A phenylalanine sits on a short loop between two cysteines of our target, with its ring available to anything that docks there. The protein is DNA primase from Gammaproteobacteria, the enzyme that lays down RNA primers for replication, and the sequence here may cover only one domain. The binder is a 124-residue nanobody. Every structure and every change in binding below comes from computer prediction, with nothing measured at the bench.

The target: MAGQIPQRFIDDLLARTDVVEIVGERVKLKRAGRNHSGLCPFHQEKSPSFTVSADKQFYHCFGCGAHGNALRFLMEYDRLRFPEAVEHLAARLGLEVPREGTTIPISRRASASARKASICWNWRRASSASV

The starting nanobody: QVQLVESGGGLVQTGDSLRLSCAASGRTDSILDMGWFRQAPGKERELVAAIHVTYGMTYYADFAKGRFTISRDNAKNMLYLRMSSLKPEDTAVYYCAARTQISSSLRPRYIVYWGQGTQVTVSS

The predicted pose of the binder on its target:
Amino acid sequence: MAGQIPQRFIDDLLARTDVVEIVGERVKLKRAGRNHSGLCPFHQEKSPSFTVSADKQFYHCFGCGAHGNALRFLMEYDRLRFPEAVEHLAARLGLEVPREGTTIPISRRASASARKASICWNWRRASSASV
Amino acid sequence: QVQLVESGGGLVQTGDSLRLSCAASGRTDSILDMGWFRQAPGKERELVAAIHVTYGMTYYADFAKGRFTISRDNAKNMLYLRMSSLKPEDTAVYYCAARTQISSSLRPRYIVYWGQGTQVTVSS
């Protein structure tokens, strides 16, 4: 039920997920070389400044600075909490989300929404190294 | 704290080229992206071009596409804007900007640092 999702499962999940696909289901993207671009879904703009990199598995908005991986995008766009975003991606791959350890890491509530950028940093390094 | 110093502005003629430089110093490890903005008299400051510091993704405003090139030398913390085929409409003060992230929430908060600006004047 409640418990920590293993970091290795999160790493594997992101390695099997294409951020271009996840974002593209929600945002109209146009191919631009090795990247894709479109209007940012997180702020209002007339000129496309929202960029998605297939190579880096990362999005970045040059307008508002919104950025991250597929989990971050789901959390912000679909307004999902971290476990819900993990379950969403796992369901797409037909996987069950494993749970280990204690049910509620206290720091997670203060961090479930706030510390998420630092989690993204760790994910990017692990995934990029394997590709 | 980040300090930005622009150079390379001046008076040129229509059709000329010019390269702007911006030296970044201070706490530069937190910079997410950097960009060039410009402001003509009586107009609002507008984004010209930007570059992602880590991954090198770039953005160009429509008026800059095909004429301007943004680049960065990571080792020297230098940002460049090469401007070619300059027009009188490009006359403005050009500002270097660096956006730093100060929050790791879903909606990160940012501080933007600005240089003093460098004047570019394109005569007809």

Residues are numbered sequentially along each chain, with no antibody numbering scheme. The phenylalanine is the target's F62. At the start, the binder's CDR2 gathers around it and the nearby F58 and H60, CDR1 meets H60 and H67, and CDR3 runs from the F62 loop to E76 on a helix. Each mutant is built on the best design so far, which we'll call the template, and compared with it.

We begin with Y55V/R99L/L106V. In CDR2, Y55 rests against the target's K56 and F58. In CDR3, R99 hydrogen-bonds to the target backbone at C61, F62 and G63, while L106 lies against the target's M75 and E76. This mutant is predicted to associate far less readily than the template. The model cannot place it with confidence, so there are no new contacts to read. Leucine has no side-chain donors to replace arginine's, and both valines offer less surface, but the three swaps can't be separated.

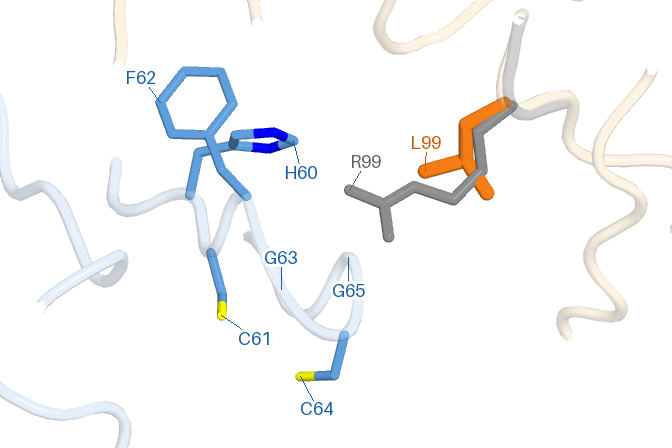
R99L laid onto the template's pose beside target residues H60 to G65, with the old side chain gray, the new one orange and the target blue. Throughout, dashed lines are the polar contacts of just the one model drawn; the text goes by what most predictions agree on, which may be fewer bonds.

Q101R/R107L/P108F stays within CDR3. Q101 hydrogen-bonds to the target's H67, R107 forms a salt bridge with its E76, and P108 only grazes its H67 and R72. Due to these swaps, the modelled interaction is badly undermined, and no reliable pose emerges. Leucine cannot make the salt bridge, and replacing a proline may loosen the loop, though any of the three could be responsible.

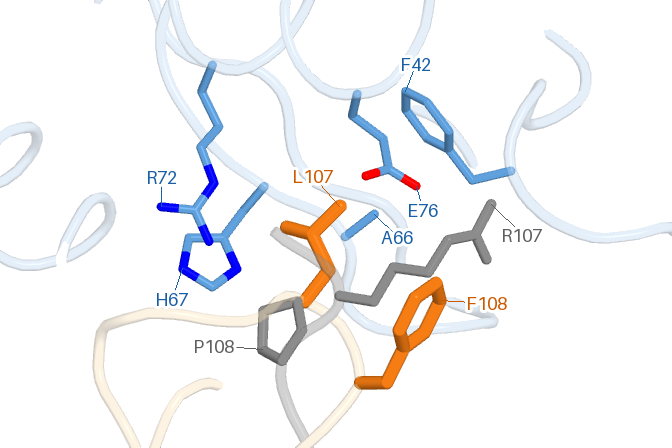
R107L and P108F laid onto the template's pose, near the target's F42, H67, R72 and E76.

Y55L/R99K returns to the tyrosine beside the target's K56 and F58 and the arginine that holds the F62 loop's backbone. The pair is predicted to be very unfavorable for binding, and its placement is uncertain. Lysine keeps the charge but lacks arginine's flat, branched tip, which can donate to several backbone oxygens at once. That may matter here, although the lost ring at 55 could contribute too.

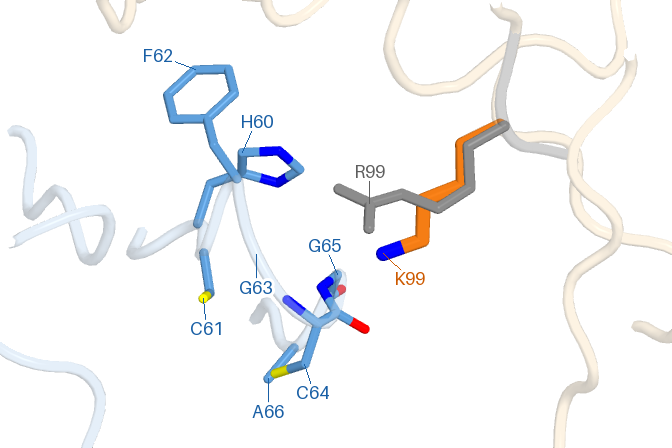
R99K laid onto the template's pose, beside target residues H60 to A66.

I51G removes a CDR2 side chain from a residue that just brushes the target's F62. The bottom line is poorer predicted binding. The pose shifts and the glycine still brushes F62, so the contacts don't explain the drop. Isoleucine at this position usually points into a nanobody's core, and it may be bracing CDR2 from behind.

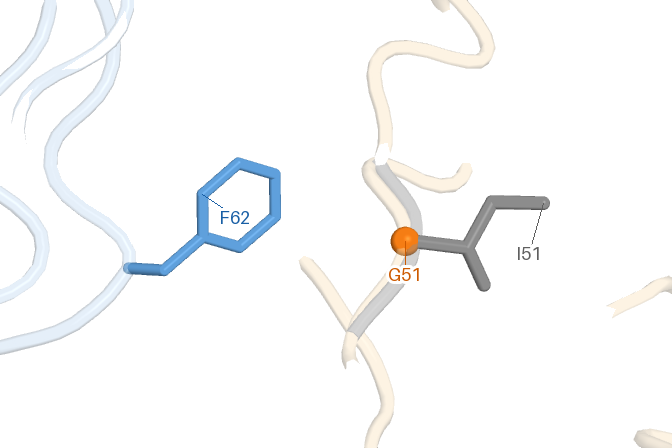
I51G near the target's F62, with the template laid onto the mutant's pose.

Next door, A50G takes away the methyl group of an alanine that sits against the target's F62. Carrying it, the nanobody is expected to be a weaker binder than the template, and it has no dependable pose. A methyl is small, but it may fill a snug space beside the ring, and glycine also makes the backbone more flexible.

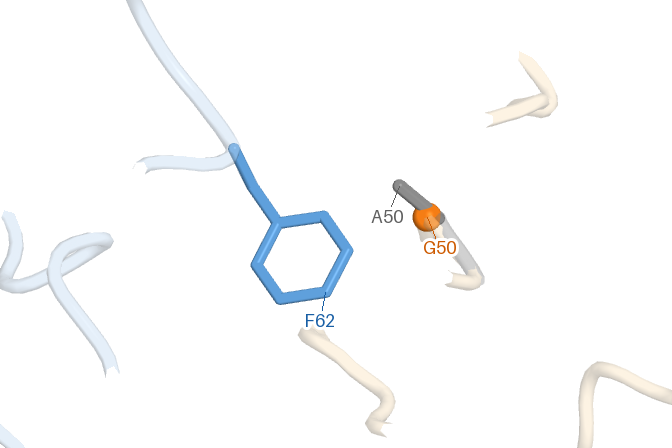
A50G laid onto the template's pose, next to the target's F62.

L32F/S104R changes two loops. L32 in CDR1 leans on the target's H60 and H67, and S104 in CDR3 hydrogen-bonds through its backbone to the target's R72. Together the swaps yield a looser binder in the prediction, with no trustworthy docking. A new arginine close to R72 could be repelled by it, but this mutant alone can't tell us which swap is costly.

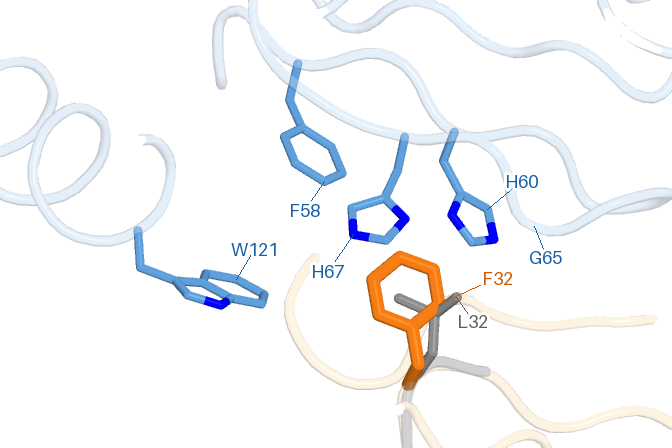
L32F laid onto the template's pose, among the target's F58, H60, G65, H67 and W121.

A50S/Y55W alters the binder's alanine at the target's F62 and its tyrosine at K56 and F58. The mutant is predicted to associate much less readily than the template, and the model doesn't settle on a pose. Serine puts a hydroxyl where a nonpolar methyl met the ring, which fits the earlier hint that position 50 suits alanine. The bulk of tryptophan is an equally open possibility.

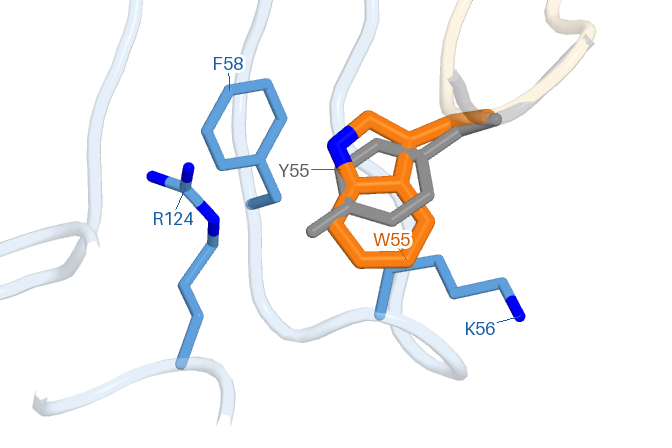
Y55W laid onto the template's pose, near the target's K56, F58 and R124.

In M57L/L106D, the CDR2 methionine stretches across the target's T51, H60 and F62, and the CDR3 leucine touches its M75 and E76. With these swaps the computed interaction is undermined, leaving the binder's position unclear. Aspartate would bring a negative charge up to E76, and branched leucine may follow the target's strands less well than flexible methionine. Neither is tested alone.

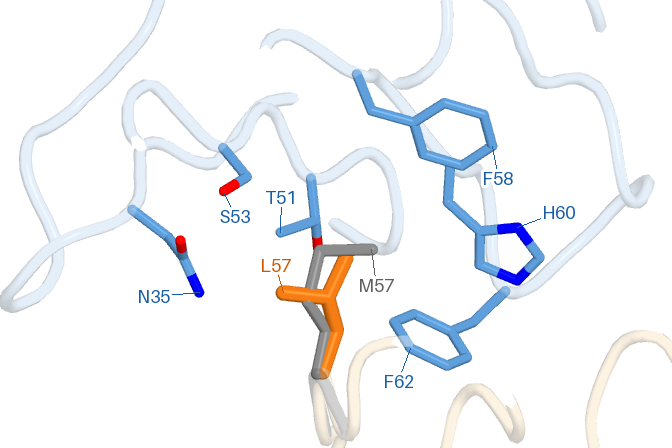
M57L laid onto the template's pose, with the target's T51, S53, F58, H60 and F62.

R99A/R107K replaces the CDR3 arginine bonded to the target's C61, F62 and G63 and the one paired with its E76. The combination is predicted to be strongly unfavorable for binding, and it gives no convincing complex. Lysine could in principle still pair with E76, whereas alanine can't reach the loop's backbone. Suspicion falls on position 99, though without proof.

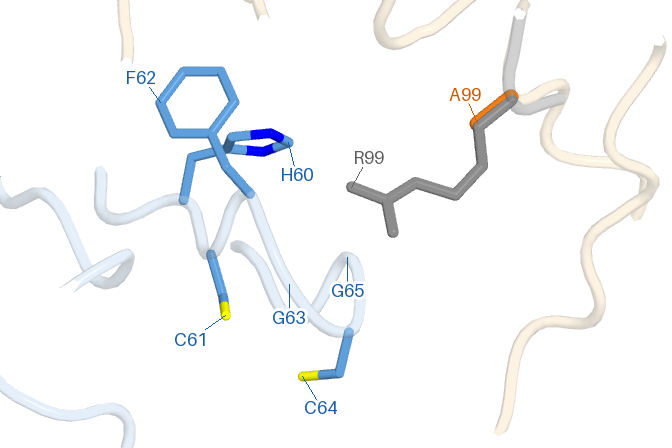
R99A laid onto the template's pose, facing target residues H60 to G65.

Y110D is a single swap in CDR3, where the tyrosine covers the target's G65 and hydrogen-bonds to its backbone. The upshot is much poorer predicted binding, with no pose to trust. Because glycine has no side chain, the target offers a bare stretch of backbone here. A short, charged aspartate is probably ill suited to covering it, since it would shed water without finding a partner.

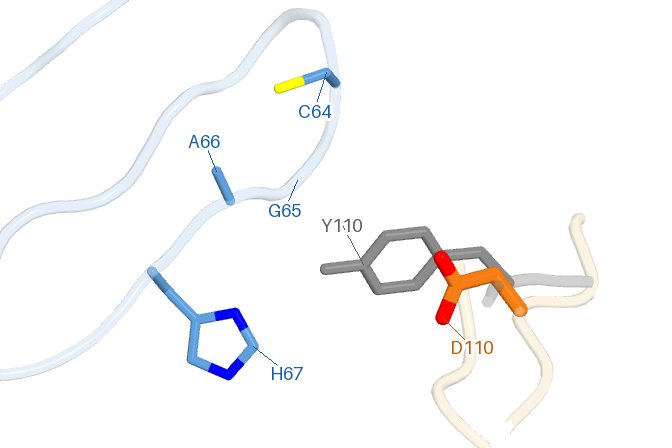
Y110D laid onto the template's pose, near the target's C64, G65, A66 and H67.

R99Y changes only the arginine that bonds to the target backbone from C61 to G63. With it, the nanobody is expected to be a far weaker binder than the template, and it can't be docked with any certainty. This time position 99 alone is responsible. Leucine, lysine, alanine and tyrosine have all appeared there in much weaker predictions, which suggests that the loop calls for arginine's particular array of donors.

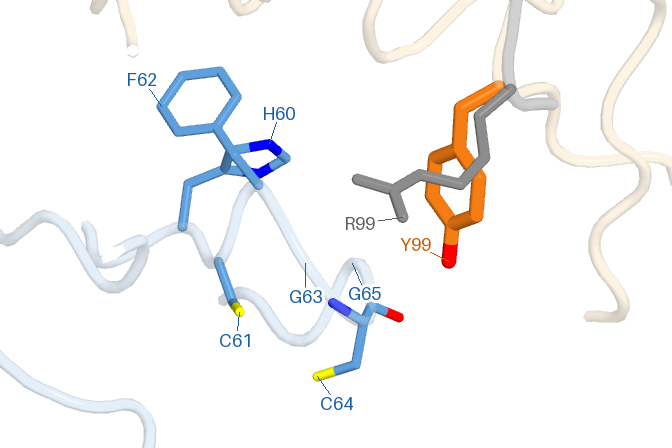
R99Y laid onto the template's pose, alongside target residues H60 to G65.

L32F/H52S/Y59M works on CDR1 and CDR2. L32 touches the target's H60 and H67, and H52 touches its F58, H60 and F62. The binder's Y59 hydrogen-bonds to the target's S47 and lies against S49 and F62. Applied together, the swaps yield a binder predicted to be tighter, and it becomes the template.

The pose shifts. F32 keeps both histidines and adds the target's G65, while the smaller S52 keeps H60 and F62 but lets go of F58. M59 gives up the hydrogen bond, stays with S49 and F62, and reaches the target's W123. The binder's framework joins in, with L47 on W123 and F37 on A126. Its M57 trades the target's F62 for V52, and the hydrogen bonds from Q101 and S104 disappear. Broader nonpolar contact plausibly outweighs those losses, but no single swap can claim the gain. L32F also appeared with S104R, so its effect either depends on its company or was masked there.

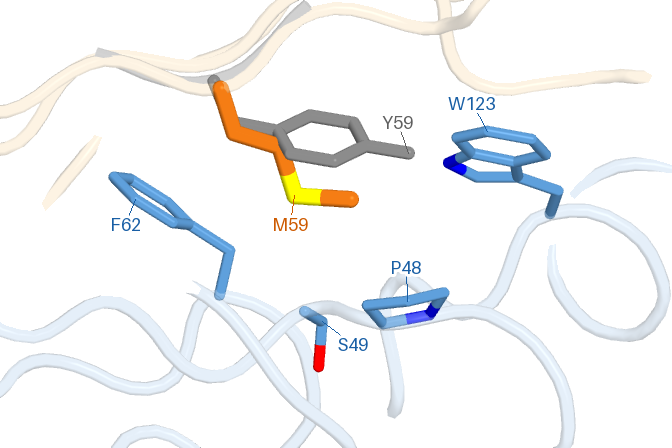
Y59M near the target's P48, S49, F62 and W123, with the previous template laid onto the mutant's pose.

S105G trims a CDR3 serine whose backbone hydrogen-bonds to the target's R72. This mutant is predicted to associate more readily than the template and takes its place. The backbone bond survives, as it needs no side chain. The pose shifts again, parting the binder's D33 from the target's W121 and its F37 from A126. These contacts don't account for the gain, but glycine may let the loop adopt a more comfortable shape.

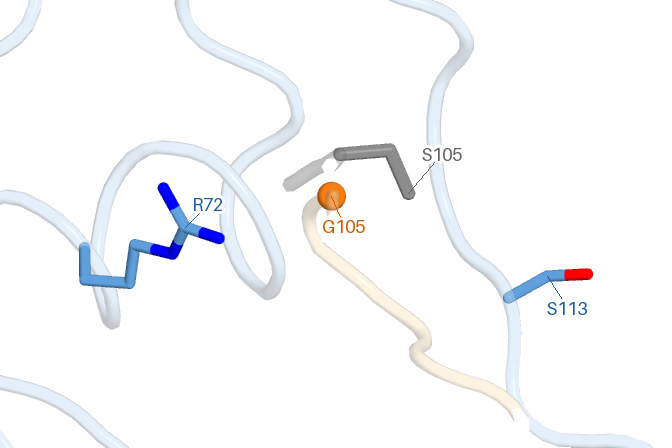
S105G, shown with the target's R72 and S113.

D33N turns a CDR1 acid into its amide. The aspartate hydrogen-bonds to the target's H60 and nestles against both H60 and F62. Due to this swap, the predicted interaction is severely undermined, and the pose becomes unreliable. The two side chains are almost the same size, so the likely cause is the lost charge or the exchange of an accepting oxygen for a donating nitrogen beside the histidine.

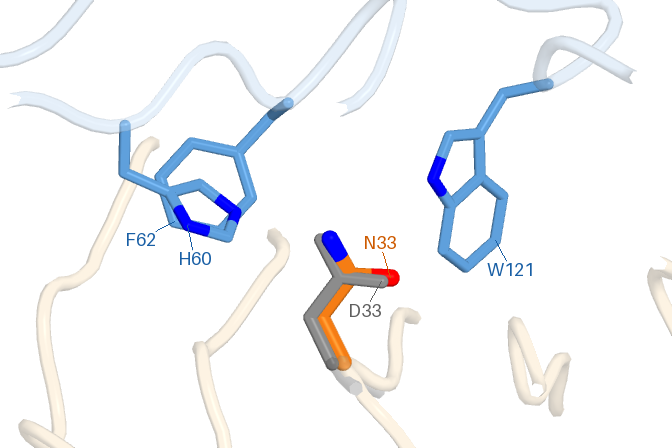
D33N beside the target's H60, F62 and W121.

Y55K/Y110L replaces two binder tyrosines, one against the target's K56 and F58, the other covering G65 and bonded to its backbone. The pair is predicted to be favorable for binding, and the mutant becomes the template.

K55 still lies along F58, presumably using its long hydrocarbon stem, while L110 only skims the target's C64, G65 and W121. Elsewhere the binder's M57 picks up the target's K56, L106 gains contact with E76, and P108 moves onto G65. R99 loses its bond to C61, and R107 loses its salt bridge. The gain may come from this resettling, and it can't be assigned to either swap. Neither tyrosine is indispensable in this template, so the earlier trouble with Y110D may have owed more to the added charge than to the missing ring.

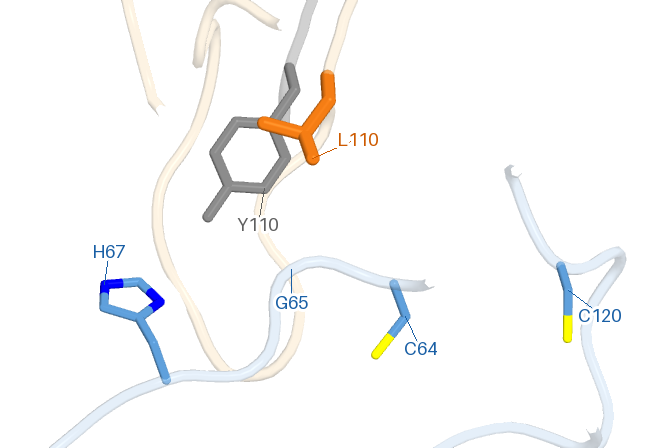
Y110L near the target's C64, G65, H67 and C120.

That mutant is the best design overall. It carries L32F/H52S/Y55K/Y59M/S105G/Y110L, has a confidently modelled interface, and is predicted to bind far better than the start.

Its sequence: QVQLVESGGGLVQTGDSLRLSCAASGRTDSIFDMGWFRQAPGKERELVAAISVTKGMTMYADFAKGRFTISRDNAKNMLYLRMSSLKPEDTAVYYCAARTQISSGLRPRLIVYWGQGTQVTVSS

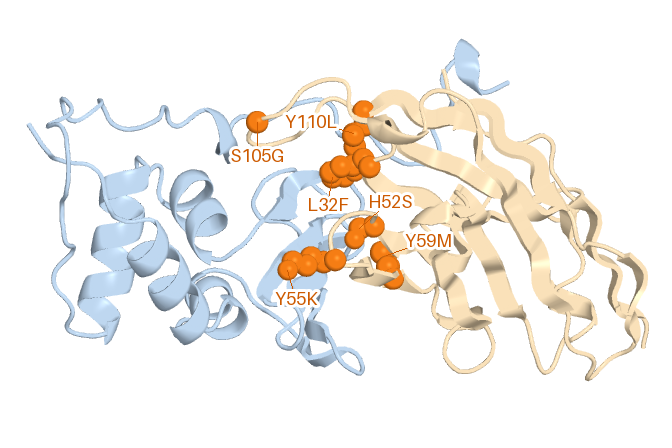
The whole final complex, with the target pale blue, the binder pale orange and the side chains that differ from the start as orange spheres.

So what does this target want? The predictions favor a binder built around the target's H60 and F62 loop. The clearest requirements on the binder are arginine at 99 to hydrogen-bond with the backbone of F62 and G63, aspartate at 33 to meet H60, and alanine at 50 against the F62 ring, with I51 retained beside it. Around that core, they favor largely nonpolar contact: F32 over the target's H60, G65 and H67, flexible M57 along its strands, and M59 at its S49 and F62, with a small serine at 52. The support for these comes from combinations. The binder's L106 and R107 meet the target's F42, and its framework residues F37 and W114 reach the target's W123 and A126.

There is more freedom at binder position 105, where glycine is favored, and at 55 and 110, where lysine and leucine work as a pair. The salt bridge to the target's E76 appears optional. The predictions argue against glycine at 50 or 51, aspartate at 110, replacing R99, and even the gentle change from acid to amide at 33.